The surface this nanobody covers on a Mov34/MPN/PAD-1 family protein from Bacillaceae takes in a helix face, hydrophobic residues on neighbouring strands, and loops bearing acidic side chains. All structures and outcomes here are computed, and none comes from an experiment. Residues are numbered sequentially along each chain, not by an antibody scheme.

Target: MSDKDIIIPQSIYSELIEKNRDLLPFEGCGILSGSNRYVKTAWYLDNELRSPNRFFVNKQIVEDTVMKIQEKQEDILAVYHTHPNTSAIPSSLDLKNHIDNEIDMVIISFKYKEPILKWYSIHGVKYAERLFLIDKL

Starting nanobody: QVKLQESGGGLVQPGESLTLSCAVSVRLSLLNSVGWYRQAPGKQREMVASIYRSGSINYLDSVKGRFTVSRDNTKNTVKLQMNSLKPEDTAIYYCNAILYPLQGRYDYWGQGTQVTVSS

Folding the sequences together gives this model.
């Protein structure tokens, strides 16, 4: 269990919002990597389903991304996906498909004009919001 | 690209010990779990010991107290210390890794190493 706050650089936070806004009405998805709960890299992965409420990423893309994360000497901190039309709350399907409790889940909602990003720890069918700080550097 | 290579199998007498080692081509912290399975002739492959990203460990009940799994994150190796070996431990032992950062689960296997405990 980690006691440290999660830190997202402002540049990465802004990029996450804008790149995934450009994918609407389809779900975006990807990986957030870094070290010591500091996000260093966002990996924007191609959602092959082109769907507003489901995502799937090709195995080779996932493996290639993990190799790049290794090359950067980073760790996987979270996986993210977007909710184009619903709130930033994990669905039952999101929870079912998220079986690694040591990787957090990030959801970006575009339901309202101002996007909402939430960071969650996942424990089976339960989840808890984690606080994060935006680092303006 | 994830590759696993086992070593350390052999023929031993009952009560003796062996150490199996598995070299993994990626940092263990990028994997959901690493561990050992075994398959005896005519039996289904079964989990022997798994160590998860969190450090949590599961053992097959029949090896608990006799086998110890460990990992070395610096060397990217997973070891299985097998003490008090019994003839029923005779099997091919496979190193296993699971990669699961998204909605896909990908299992990776070594080629296996034979452990034979004479009766």
């Amino acid at each position: 269990m980690s006691d440290k706050d999660i830190i997202i650089p402002q540049s990465i936070y802004s990029e996450l919002i804008e790149k995934n806004r450009d994918l609407l009405p389809f779900e975006g998805c990807g990986i957030l990597s870094g070290s010591n709960r500091y996000v260093k890299t966002a990996w924007y992965l191609d959602n092959e389903l082109r769907s507003p409420n489901r995502f799937f990423v090709n195995k080779q893309i996932v493996e290639d991304t993990v190799m790049k994360i290794q090359e950067k000497q980073e760790d996987i901190l979270a996986v993210y996906h977007t909710h184009p039309n619903t709130s930033a709350i994990p669905s039952s399907l999101d929870l079912k498909n998220h079986i690694d409790n040591e990787i957090d889940m990030v959801i970006i909602s575009f339901k309202y004009k101002e996007p909402i990003l939430k960071w969650y720890s996942i424990h089976g069918v339960k989840y808890a919001e984690r606080l994060f700080l935006i680092d303006k550097l | 690209q994830v590759k696993l290579q086992e070593s350390g199998g052999g023929l031993v007498q009952p009560g003796e010990s062996l150490t199996l080692s598995c070299a993994v081509s990626v940092r263990l912290s990028l994997l959901n779990s690493v561990g050992w399975y075994r398959q005896a002739p005519g039996k289904q492959r079964e989990m022997v010991a798994s160590i998860y990203r969190s450090g949590s460990i599961n053992y097959l009940d029949s090896v608990k107290g006799r086998f110890t799994v460990s990992r070395d994150n610096t060397k990217n190796t997973v070891k299985l210390q097998m003490n008090s070996l019994k003839p029923e431990d005779t099997a091919i032992y496979y190193c296993n890794a699971i990669l699961y950062p998204l909605q896909g689960r990908y299992d990776y296997w070594g080629q296996g190493t034979q452990v034979t405990v004479s009766s």

Each design makes one change to the parent, the best binder so far.

The first change is Arg27Lys in CDR1. The arginine forms a salt bridge with the target's Asp75, hydrogen-bonds to Gln70 and the Glu74 backbone, and touches Gln73. Compared with the parent, Arg27Lys is predicted to preserve affinity. Lysine loses the Gln73 contact but keeps the polar bonds, so either positive side chain seems to serve. The parent keeps arginine.

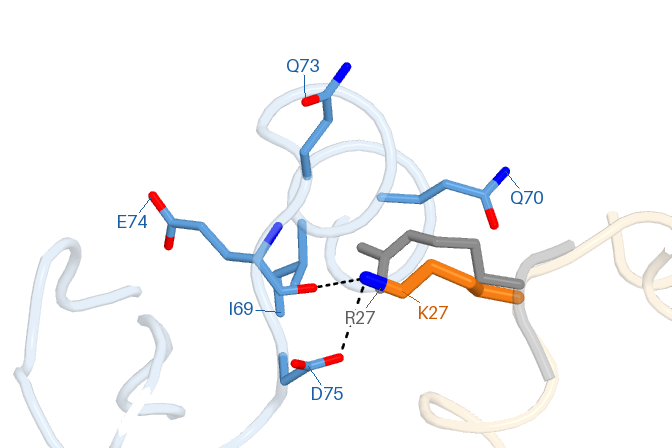
Arg27Lys beside target Gln70, Glu74 and Asp75, with the old side chain gray, the new one orange and target residues blue. Here and below, any dashes link polar atoms that lie close in one sampled model; some don't hold up in repeat predictions, and the text doesn't count them.

Gln103Gly removes a CDR3 side chain resting against the target's Phe55 and Asn97. The variant's predicted affinity stays about level with the parent's. Glycine only grazes target Phe55 and Phe56, which suggests that the glutamine adds little or that new contacts elsewhere compensate. The change is not kept.

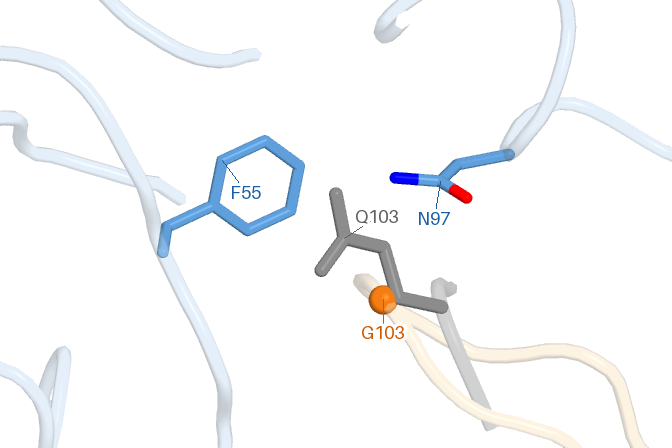
Gln103Gly with target Phe55 and Asn97.

Asn32His alters a CDR1 residue that lies against the target's Asp100 and hydrogen-bonds to it. In silico, this change should raise affinity. Histidine makes the same contacts, so they do not explain the gain, though its ring may fit the aspartate better. This design becomes the parent.

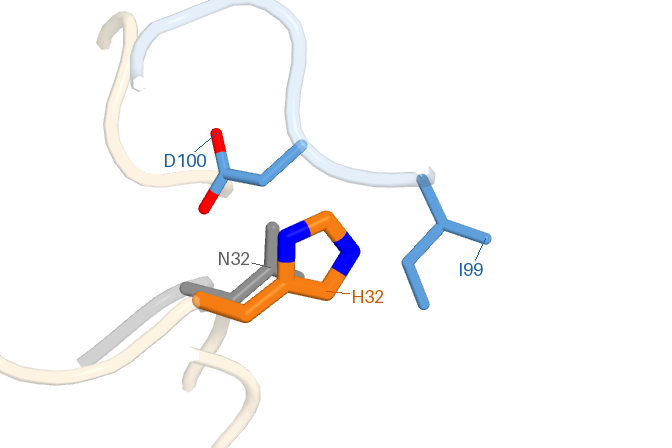
Asn32His with target Ile99 and Asp100.

In CDR2, Arg53Val replaces an arginine that forms a salt bridge with target Asp100 and lies along Glu102 and Ile103. In this binder, the change severely impairs modelled binding. Valine reaches only Glu102. Short and uncharged, it cannot pair with this acidic loop, and the lost salt bridge is the likely main cost. Arginine stays.

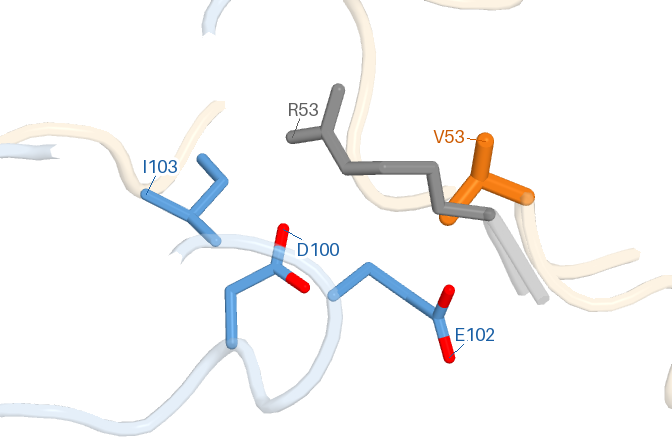
Arg53Val with target Asp100, Glu102 and Ile103.

Next door, Ser54Tyr enlarges a residue touching the target's Glu102. The variant's computed affinity sinks below the parent's. Tyrosine touches the same glutamate and finds no new partner. The contacts give no clear cause, although a bulky ring may be awkward here. Serine is retained.

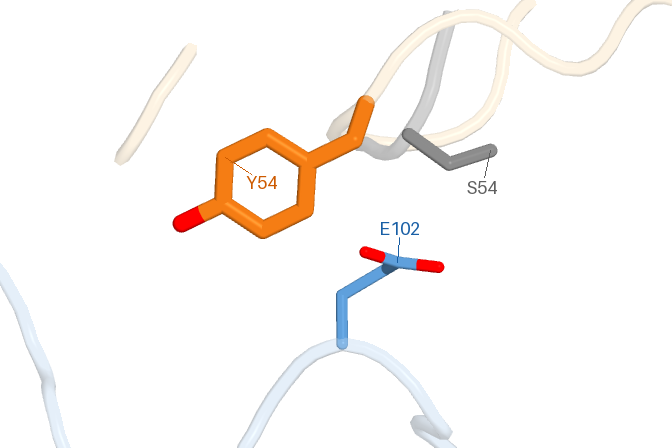
Ser54Tyr with target Glu102.

Tyr108His changes a CDR3 residue that leans on Lys59 and Glu63 of the target helix and hydrogen-bonds to the latter. In silico, it should leave affinity much as it is. Histidine keeps only the packing against Glu63, and a few other CDR3 contacts lapse. New backbone hydrogen bonds from the binder's Val2 and Ser25 may offset those losses. The parent is unchanged.

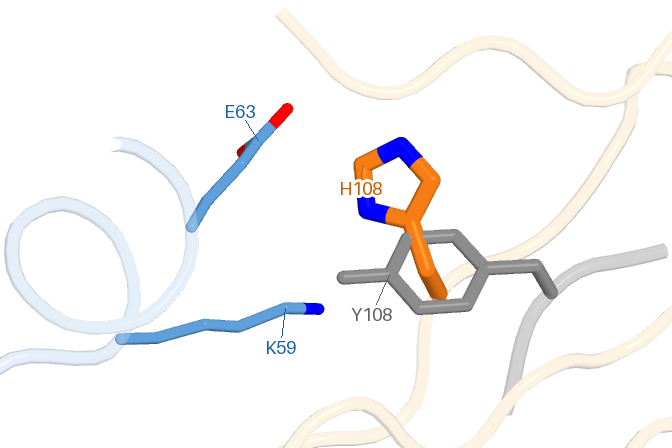
Tyr108His with target Lys59 and Glu63.

Tyr100Asp replaces a CDR3 tyrosine that lies across the target's His98, Ile99 and Asp100 and hydrogen-bonds to the backbone of Asn97 and Ile99. Once introduced, it has no clear effect on predicted binding. The new aspartate touches Ile99 and sits near the like charge of the target's own Asp100. Since even this is tolerated, the tyrosine probably contributes less than its contacts suggest, though gains elsewhere may help. The change is not adopted.

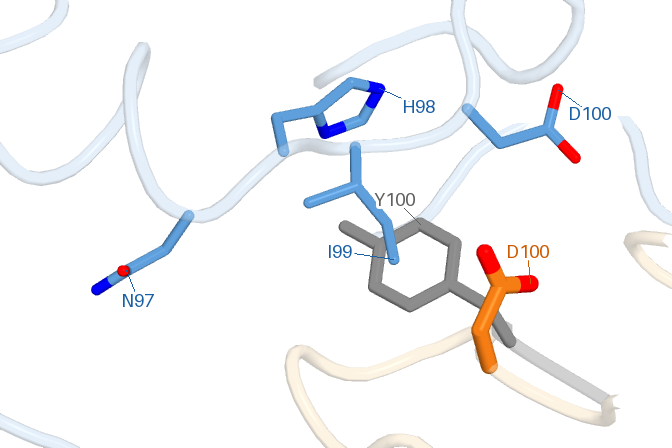
Tyr100Asp with target Asn97, His98, Ile99 and Asp100.

Pro101Leu changes the next CDR3 residue, which touches the target's Ile31 and Val62. Relative to the parent, it is predicted to enhance affinity. Leucine keeps both contacts and also reaches target Ile76 and Val79, while the binder's Gln103 gains a hydrogen bond to target Asn97. The longer nonpolar side chain probably fills the space between helix and strands more fully, and removing proline may also let the loop adjust. Leu101 joins His32 in the parent.

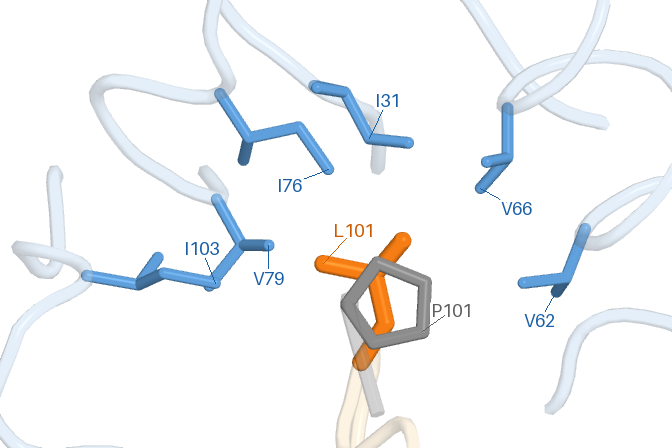
Pro101Leu among target Ile31, Val62, Ile76 and Val79.

Back in CDR1, Leu30Arg replaces a leucine nestled against the target's Val66, Gln70 and Ile76. The variant's affinity is expected to fall below the parent's. Arginine keeps Gln70 and hydrogen-bonds to the target's Glu74 backbone, but leaves both hydrophobic partners. The binder's Arg27 loses its own bond to that backbone, and His32 loses its bond to target Asp100. One new polar bond seems a poor trade, and the change is dropped.

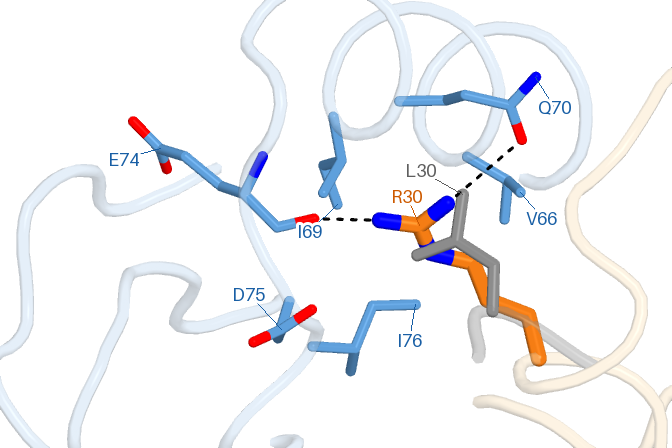
Leu30Arg with target Val66, Gln70, Glu74 and Ile76.

Leu30His puts a polar ring in place of the same leucine, between target Val66, Gln70 and Ile76. In silico, it should lower affinity. Histidine holds only Ile76, and the binder's His32 comes away from target Asp100. Both replacements lose the Val66 contact and the His32 hydrogen bond, so leucine plausibly both covers a hydrophobic patch and positions CDR1. It remains in the parent.

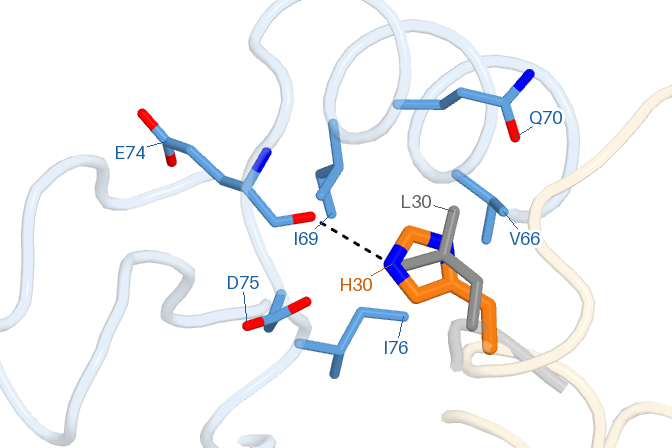
Leu30His with target Val66, Gln70 and Ile76.

Gln103Arg revisits the CDR3 glutamine, which now touches target Phe55 and Asn97 and hydrogen-bonds to the latter. In this binder, the change makes little difference to modelled binding. Arginine keeps both neighbours and trades the hydrogen bond for a salt bridge with target Asp94. A salt bridge need not be a net gain, because charged groups give up water to form it. With glycine also tolerated, this position looks permissive. Glutamine stays.

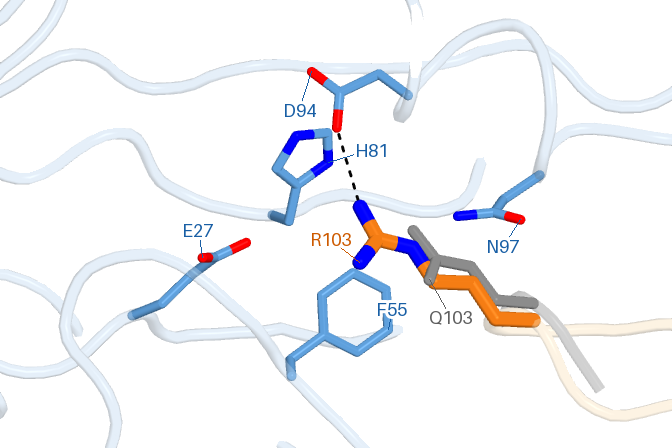
Gln103Arg with target Phe55, Asp94 and Asn97.

Leu101Arg puts a charge where leucine meets the target's Ile31, Val62, Ile76 and Val79. Compared with the parent, it is predicted to reduce affinity sharply. Arginine merely brushes Val62, and new bonds from CDR2 to target Glu102 do not rescue the design. The hydrophobic cluster probably cannot accommodate a charge, which fits with leucine's advantage over proline coming from nonpolar packing. The parent keeps leucine.

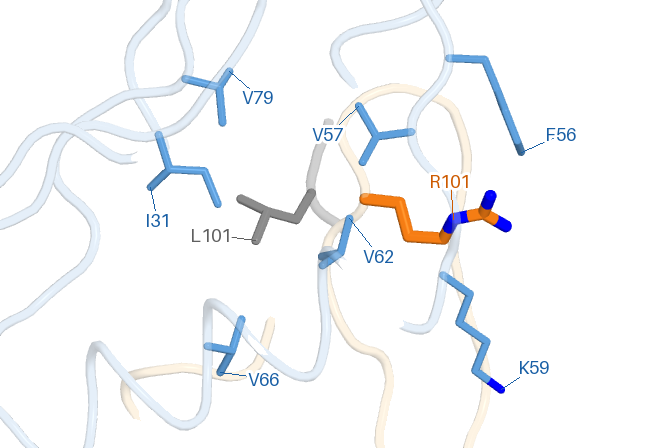
Leu101Arg with target Ile31, Val62, Val66 and Val79.

Ser29Asn alters a CDR1 serine that, in the current parent, only skims the target's Asp75. The variant's computed affinity stays roughly level. Asparagine makes the same marginal contact, so the position seems to bear little load. The change is not carried forward.

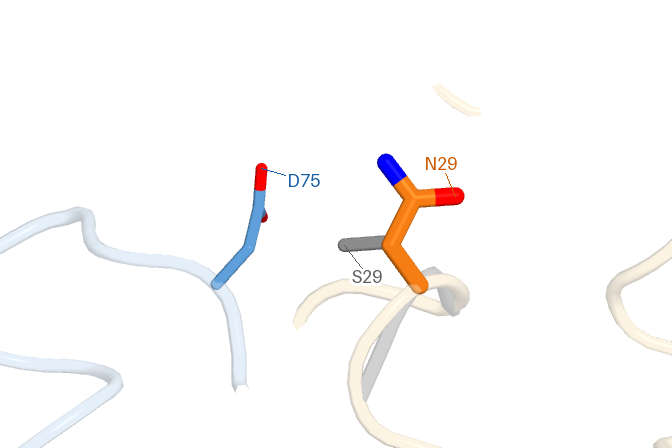
Ser29Asn with target Asp75.

Leu102His replaces a CDR3 leucine seated against the target's Gly30, Ile31, Phe55 and Val79. In silico, the change should weaken binding. Histidine keeps all these neighbours, adds target Cys29 and hydrogen-bonds to the Gly30 backbone. The contacts alone do not explain the loss, but burying a polar ring in a greasy site may cost more than the hydrogen bond repays. Leucine is retained.

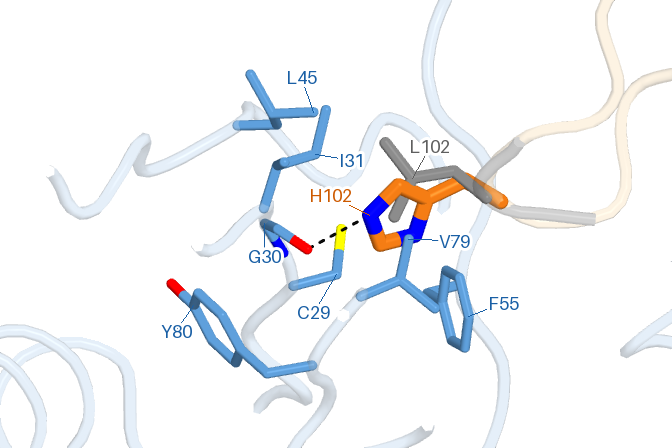
Leu102His with target Cys29, Gly30, Ile31, Phe55 and Val79.

Tyr100Ala trims the CDR3 tyrosine, which in this parent touches only the target's Ile99. When introduced, it improves predicted binding. Alanine keeps that contact while its neighbours shift: the binder's Leu99 meets target Val66, Tyr108 meets target Lys59, and Leu101 exchanges target Ile31 and Val79 for Ile103. A small neutral residue may let the loop settle better. Aspartate also removed the ring, but brought a possible charge repulsion and was tried in an earlier parent. Alanine is kept.

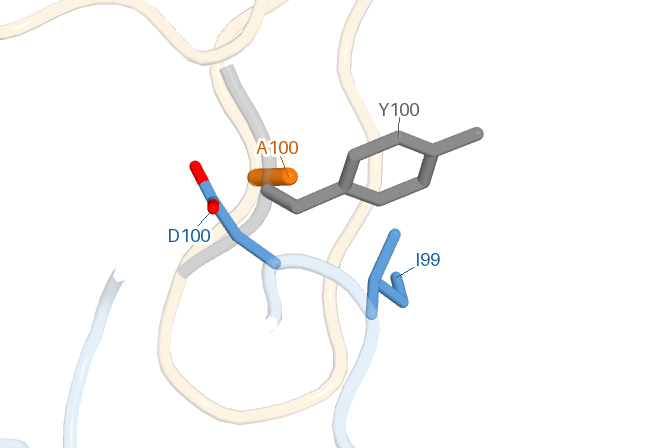
Tyr100Ala with target Ile99 and Asp100.

The best design overall is Asn32His/Tyr100Ala/Pro101Leu. It is predicted to bind far better than the starting nanobody, and its interface is modelled with confidence.

Final nanobody: QVKLQESGGGLVQPGESLTLSCAVSVRLSLLHSVGWYRQAPGKQREMVASIYRSGSINYLDSVKGRFTVSRDNTKNTVKLQMNSLKPEDTAIYYCNAILALLQGRYDYWGQGTQVTVSS

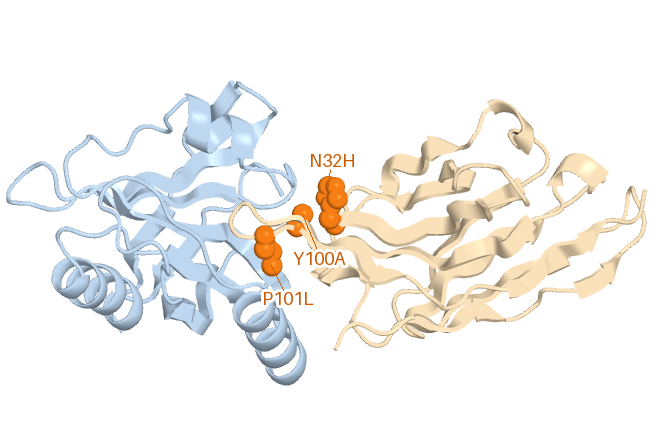
The final complex, with the target pale blue, the binder pale orange and the side chains of Asn32His/Tyr100Ala/Pro101Leu as orange spheres.

The predictions favor a binder that meets this target's hydrophobic helix and strand residues with aliphatic side chains, here leucines at binder positions 30, 101 and 102. Against the acidic loop around the target's Asp100, they favor a long, positive arginine at binder position 53 and a hydrogen-bonding histidine at 32. Small side chains do best at binder positions 54 and 100, while 27, 29, 103 and 108 tolerate the changes tried, although 27 was only ever given a positive residue. The changes to avoid, by these predictions, are charged or polar replacements for the three leucines, a bulky ring at 54, and loss of the salt bridge from 53.